# Side-chain replacements in a minibinder for a VCBS repeat-containing protein

The target is a VCBS repeat-containing protein from a Verrucomicrobiota bacterium.

Target sequence: MQIKIFCVWLLVTVWSVEAESVKPVSIAKSDLVHAADGMPGELSCEKEINLGRGVKLAAKIEVTAKGNGTLTIGKLKVAVFDDHNDGAFYEDEMLKTDFVDIDGDGFLDLVLSGIICFTDEKGDKVVSREAFVCIYKYCGKQRFRKIYSSSDFDLEVR

Starting binder sequence: EKRSIEEIIRILEVIVYYMDSYGVSDDELLSLLLKLVDEYASEDDRDELFAYIAPLLRRRRRRQ

The predicted pose of the binder on its target:
Amino acid sequence: MQIKIFCVWLLVTVWSVEAESVKPVSIAKSDLVHAADGMPGELSCEKEINLGRGVKLAAKIEVTAKGNGTLTIGKLKVAVFDDHNDGAFYEDEMLKTDFVDIDGDGFLDLVLSGIICFTDEKGDKVVSREAFVCIYKYCGKQRFRKIYSSSDFDLEVR
Amino acid sequence: EKRSIEEIIRILEVIVYYMDSYGVSDDELLSLLLKLVDEYASEDDRDELFAYIAPLLRRRRRRQ
């Protein structure tokens, strides 16, 4: 009796671990708070992301008082908040930042998406709008590799 | 660099999902998917990928 119960418990436990899905996570603008030691208007968020298979990384968003902000996770640093480079900005101020397992390998991957507004030379007028999607695959060892971008708009920050 | 067909299919699905949420036209979406196939697919995989793309666009039209 005890051996049969123990074997069933082990099978259920092993199956549950192997079948355990990693829950998708999003970081929203509403998750940002005033930086405790920052200048007035500076915002930040730090969130532990369970990427799966025992890997957890801190996702840190830091926004300057000017409204430019970056996401840092592992070795990746990308501009996700109100990027003013090349006469462009994000329509909703922040790219949608989703951690989703795109290929079923048990690790969450990073998908950045939103609408990029391009302005004239003066910055006075939006002259075009472009839907944007960029995909970073988790490759182990705190590394993310860009596997797709819908345009040449460069998000990466050294 | 060329990618495996499995990786390309997953990227196609992500593109369709996110671009739908932003209201991208059928023509613009098709252009993005064909550009992806042209850049990353081997010649041997192209016909299979095109066969995969058609149902993705058909599902999108039914939702709209």

All structures and binding changes described here are computed predictions, not laboratory measurements.

## Y18->K

Y18, in the binder's first helix, hydrogen-bonds to target D98 and rests against V111, S113 and V133. With lysine in its place, predicted binding is greatly reduced, and the mutant cannot be placed reliably on the target. Lysine could in principle pair with D98, but a flexible, charged chain is probably a poor substitute for a ring covering nonpolar strand residues. The starting sequence remains the working design.

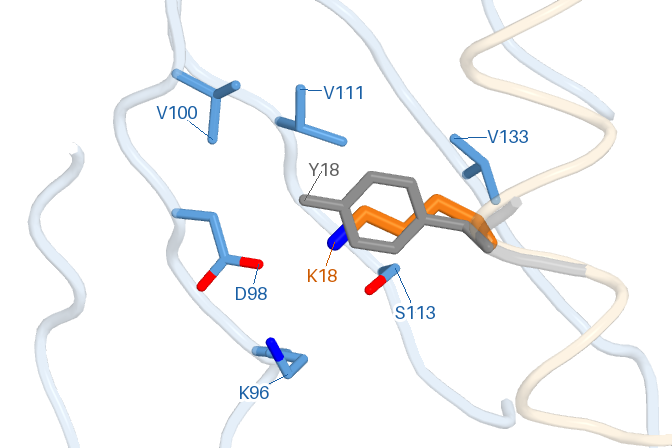
Y18->K overlaid on the earlier pose near target D98, V111, S113 and V133, with the old side chain gray, the new one orange and target residues blue. Only one of the repeated predictions is pictured each time, with dashes for its possible hydrogen bonds; the description keeps to bonds found in a majority of the models.

## S21->Q

Binder S21, further along the same helix, has no lasting contact with the target. The glutamine mutant is predicted to bind more tightly and becomes the working design. Q21 just reaches target K96. A longer, neutral polar group may suit the neighborhood of that lysine, although so faint a contact explains little.

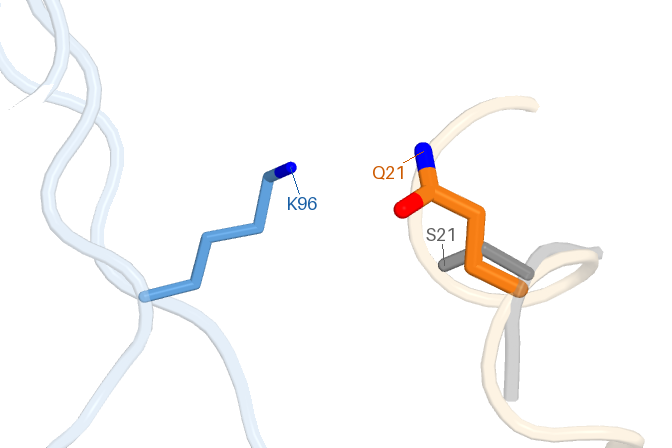
S21->Q beside target K96.

## V14->T

Binder V14, in the first helix, sits in a hydrophobic patch formed by target I102, V111 and I135. Threonine leaves predicted binding essentially unchanged and is not adopted. T14 keeps V111 and I135 but loses I102. Its branched shape is close to valine's, which probably lets it fit despite the hydroxyl.

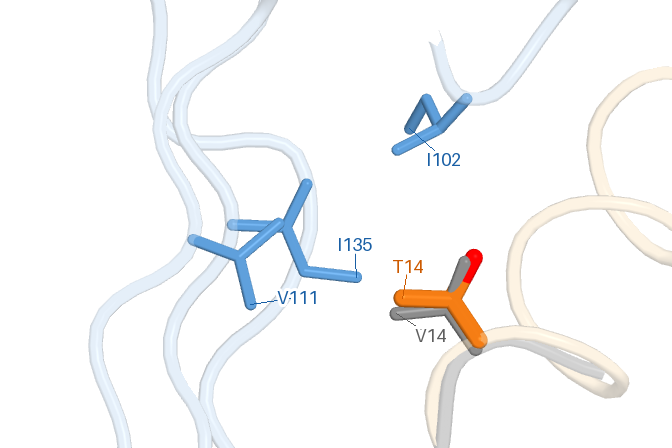
V14->T among target I102, V111 and I135.

## V14->L and I15->F

This mutant alters both V14 and its binder neighbor I15, which leans on target Y148. The predicted effect is strongly negative, so both are discarded. The binder shifts: F15 reaches target V133 as well as Y148, but L14 retains only I102. Binder I11 leaves target I147 and Y148, and binder R3 loses its hydrogen bond to the I147 backbone. Added bulk may unseat the helix, though either replacement could be responsible.

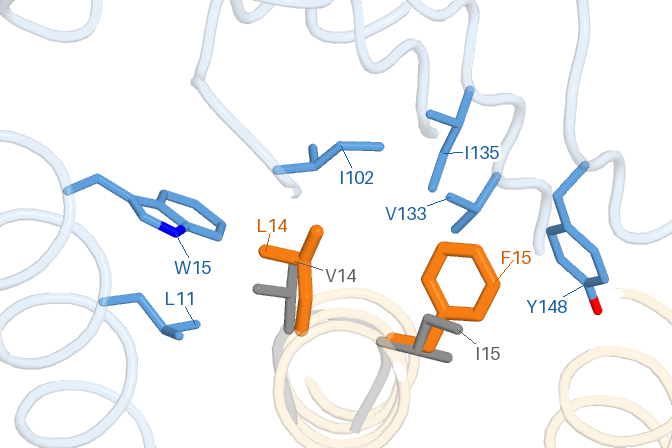
V14->L and I15->F near target I102, V133, I135 and Y148, with the old binder overlaid on the new pose.

## V14->P

Proline now replaces the binder's valine at the target's I102, V111 and I135 patch. It is predicted to destabilize the complex severely, leaving no dependable binding geometry, and V14 stays. Proline lacks the amide hydrogen needed for helical hydrogen bonding, so it probably distorts the helix that carries much of the interface.

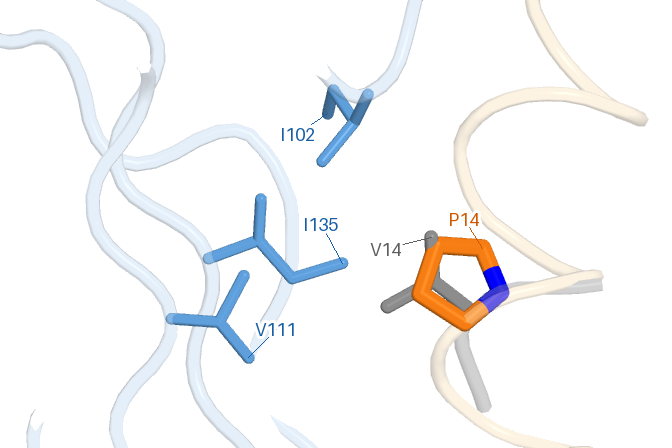
V14->P overlaid on the earlier pose at target I102, V111 and I135.

## R3->L and V14->I

Binder R3, in the N-terminal loop, lies against target I147 and hydrogen-bonds to its backbone, while sitting near the like-charged R145. Here it is replaced together with V14 of the hydrophobic patch. The mutant is predicted to bind more weakly and is set aside. L3 makes no stable contact, and I14 touches target I102 without V111 or I135. Either loss could account for the result.

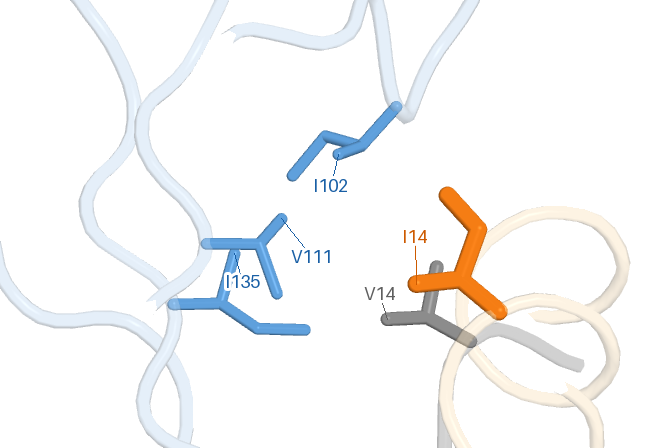
V14->I beside target I102, V111 and I135.

## R3->V

Binder R3, with its hold on target I147, is now replaced alone. Predicted binding is reduced, and the working design keeps its arginine. V3 does not engage the target, binder I11 and V14 lose target Y148 and V111 respectively, and binder E7 comes near the like-charged target D103. In this setting, R3 seems to help position the first helix.

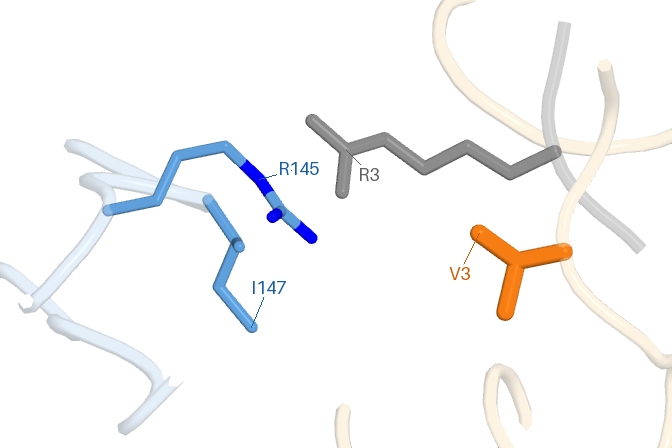
R3->V near target R145 and I147.

## R3->M and M19->R

Besides R3 at target I147, this mutant alters binder M19, which lies across target A131, F132 and V133 from the first helix. The predicted effect is large and negative, with no trustworthy placement of the binder, and neither replacement is kept. Putting a charge on that nonpolar stretch is a plausible cause, but its cost cannot be separated from the loss of R3.

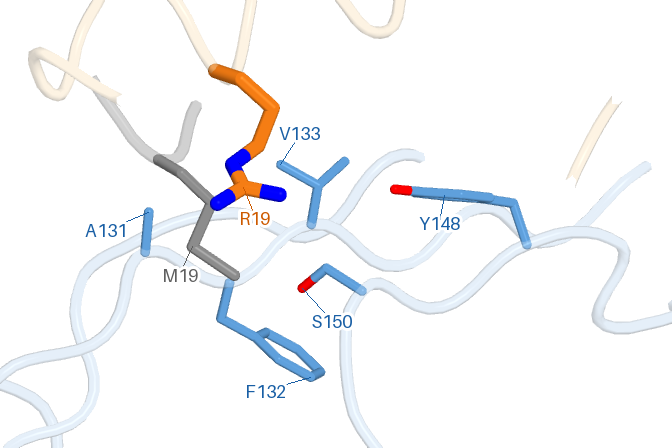
M19->R near target A131, F132 and V133.

## Q21->K

Binder Q21 only grazes target K96. The lysine mutant is predicted to bind far more weakly, so Q21 stays. K21 brings a positive charge close to K96, and the binder shifts. Since glutamine, of similar reach, is favored here, repulsion is the likely reason: even a marginal contact can be sensitive to charge.

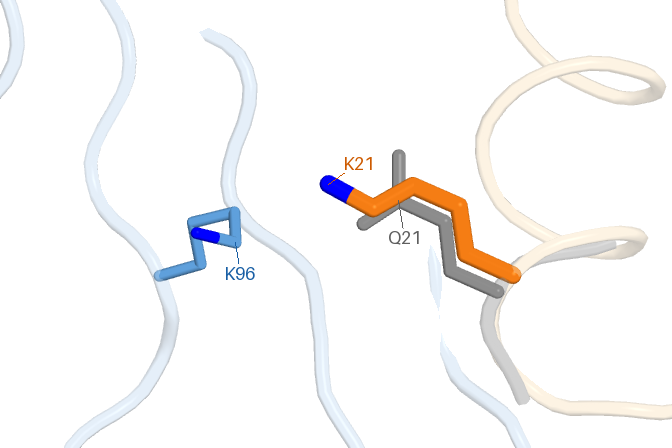
Q21->K beside target K96, with the old binder overlaid on the new pose.

## I15->Y and V24->E

Binder I15 rests on target Y148, and binder V24, in the loop after the first helix, brushes target A131. Together the replacements are predicted to destabilize the complex greatly, and both are dropped. The binder's position becomes too uncertain to assign contacts. A ring may crowd position 15, as phenylalanine may have done, or glutamate may be unwelcome near A131.

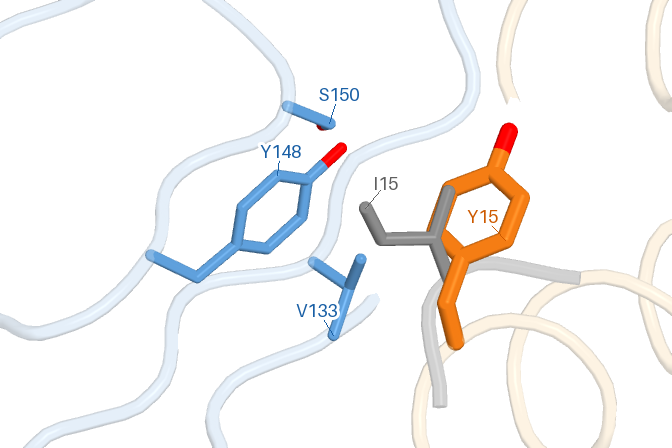
I15->Y near target V133, Y148 and S150.

## R3->F and M19->I

The binder residues replaced are again R3, on target I147, and M19, on target A131, F132 and V133. Predicted binding is about the same, and the working design stands. In a shifted pose, F3 lies against I147 and I19 keeps A131 and V133. Binder E1 gains a salt bridge to target R145, while binder I11 trades target I147 and Y148 for I102. Gains and losses may cancel, with position 19 still supplying a nonpolar surface.

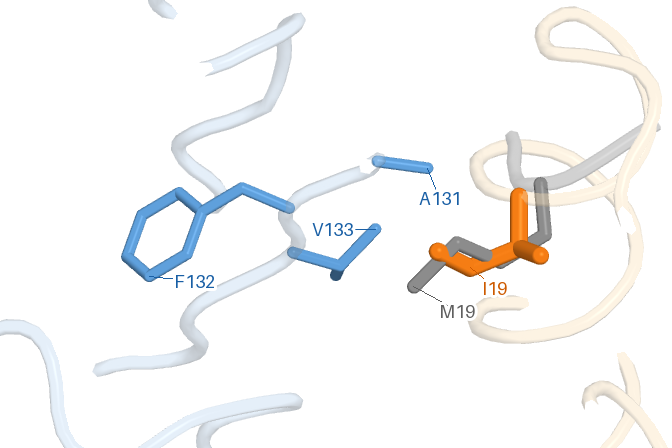
M19->I at target A131, F132 and V133, with the old binder overlaid on the new pose.

## V14->F and Y18->L

Binder V14 occupies the hydrophobic patch, while Y18, a turn away, hydrogen-bonds to target D98 and touches K96, V111, S113 and V133. The predicted effect of replacing both is negative, and neither is retained. The binder shifts, with F14 meeting target V100, I102 and V111, but L18 only skimming tyrosine's former partners and forming no hydrogen bond. Moving the ring along the helix apparently does not reproduce the original fit.

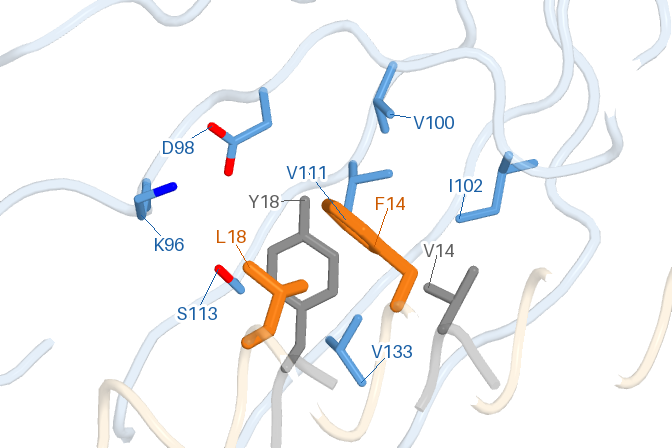
V14->F and Y18->L near target D98, V100, I102, V111, S113 and V133.

## Y18->H and L57->M

This mutant pairs a replacement of binder Y18, the partner of target D98, with one at L57, which lies in the third helix without regular target contact. Predicted binding is sharply reduced, and the pair is rejected. M57 stays off the target. H18 preserves the bond to D98 and contact with V111 and S113, but loses K96 and V133 as the binder shifts. The hydrogen bond alone seems insufficient without tyrosine's larger ring, although M57 could act through the binder's fold.

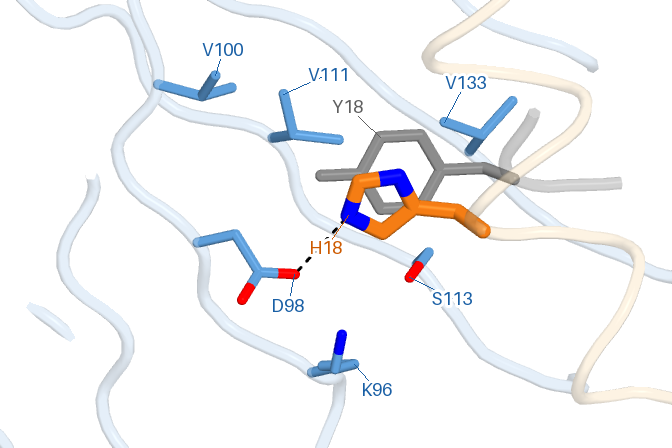
Y18->H near target K96, D98, V111, S113 and V133.

## L32->Y and Y40->R

In the binder's second helix, L32 lies against target S150 and Y40 lightly touches target I147. The mutant is predicted to bind more tightly and becomes the working design. Y32 keeps S150 and adds a hydrogen bond to the target's A131 backbone, while R40 has no consistent contact in this model. Elsewhere, binder R3 loses its hydrogen bond to I147. The new bond from Y32 may help, but neither replacement is tested alone.

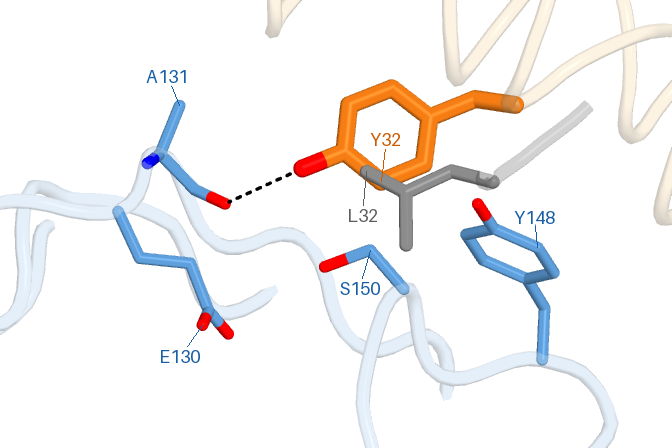
L32->Y near target E130, A131, Y148 and S150.

## R3->L

Binder R3 now rests on target I147 without a hydrogen bond. Leucine is predicted to stabilize the complex and is carried forward. L3 itself stays clear of the target. As the pose shifts, binder I11 gains target I102 but loses Y148, binder M19 regains target F132, and binder V14 loses target V111 and I135. These contacts offer no clear explanation. Arginine may be more dispensable once its hydrogen bond is gone; the earlier leucine mutant had a different background and also carried V14->I.

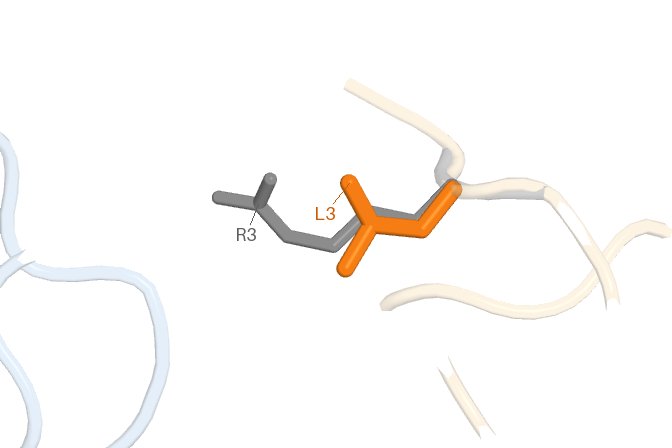
R3->L, with the old binder overlaid on the new pose and no target residue near enough to draw.

## I5->A and Y32->M

Binder I5, early in the first helix, makes no sustained target contact. Binder Y32 now touches target S150 and forms a backbone hydrogen bond with Y148. Predicted binding is effectively unchanged, so I5 and Y32 remain. A5 is also uninvolved, while M32 keeps both interactions and touches target A131. Position 32 therefore appears not to require a ring or hydroxyl in this pose.

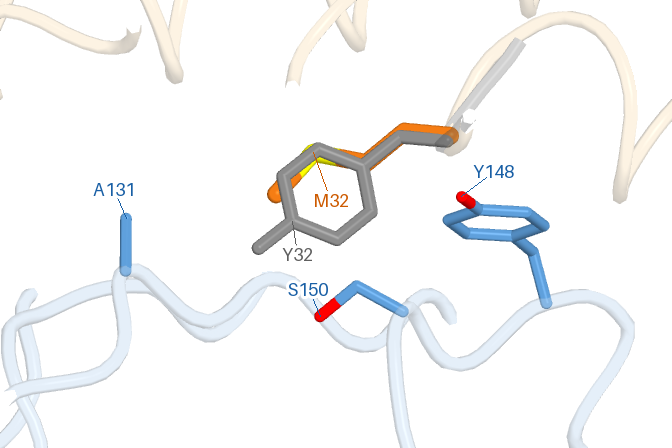
Y32->M near target A131, Y148 and S150.

## E7->M and P55->E

Binder E7, in the first helix, initially formed a salt bridge with target R145 but now sits near the like-charged D103. Binder P55, in the third helix, has no persistent target contact. Predicted binding is improved, and both replacements enter the working design. M7 lies against target D103 and K137, binder V14 recovers target I135, and E55 stays off the interface. Relief of repulsion is a likely contributor, though removing a helical proline may also help the fold.

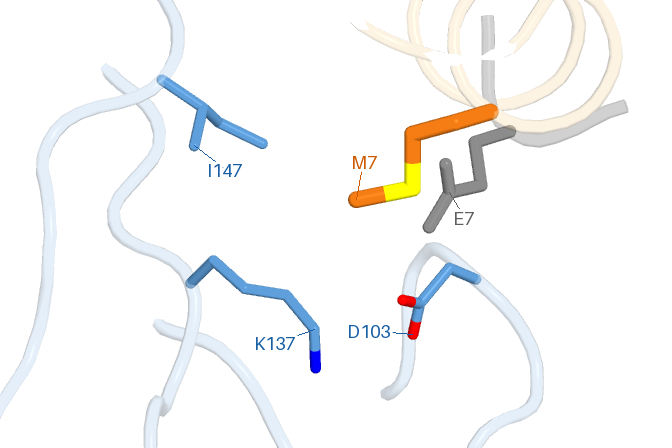
E7->M near target D103, K137 and I147.

## M19->S

Binder M19 spans target A131, F132 and V133. The serine mutant is predicted to bind much more weakly, and M19 is retained. S19 keeps none of these contacts, and binder M7 loses target K137. Serine is probably too short and polar to cover this surface. The paired mutants with isoleucine and arginine are also consistent with a need for nonpolar bulk here.

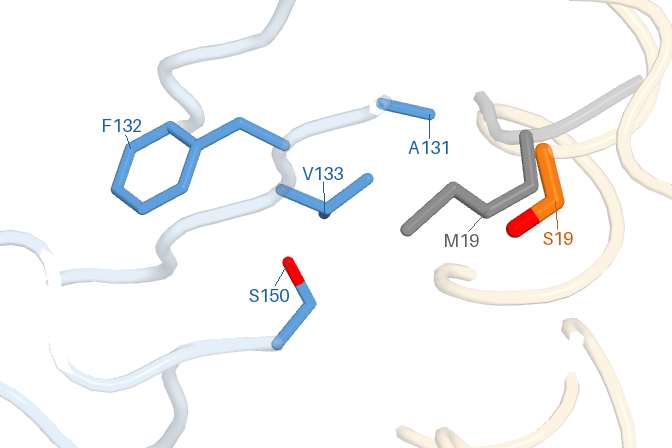
M19->S near target A131, F132 and V133.

## The resulting design

The best design carries R3->L, E7->M, S21->Q, L32->Y, Y40->R and P55->E, and is predicted to bind far more tightly than the starting sequence.

Its sequence: EKLSIEMIIRILEVIVYYMDQYGVSDDELLSYLLKLVDERASEDDRDELFAYIAELLRRRRRRQ

The interface is modelled with confidence. In it, binder Y32 hydrogen-bonds to the target backbone at A131, K35 at S149, and R40 at K146 and I147.

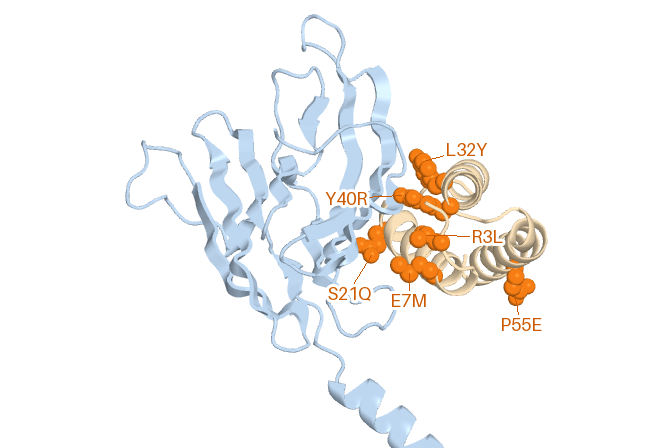
The whole final complex, with the target pale blue, the binder pale orange and side chains that differ from the start as orange spheres.

## What the target wants from a binder

The predictions favor a helix laid across the target's strands, with binder positions 14, 18 and 19 at its center. Position 14 suits a small, branched side chain at target I102 and I135. Position 18 suits tyrosine, which both bonds to target D98 and covers the neighboring strand surface. Position 19 needs a sizable nonpolar group over target A131 to V133. Binder I11 and I15 extend this face to target I147 and Y148, and binder Y22, never varied, hydrogen-bonds to target S113 and G114.

At the edges, the predictions favor neutral side chains: glutamine at 21 beside target K96 and, less certainly, methionine at 7 beside target D103. The second helix adds backbone-directed hydrogen bonds, with tyrosine or methionine apparently acceptable at 32. The preference at position 3 depends on the rest of the design.

The predictions argue against proline at 14, lysine at 18 or 21, and serine at 19. Larger residues at 14, aromatic rings at 15, histidine or leucine at 18 and arginine at 19 are also suspect, although each appears only alongside another replacement.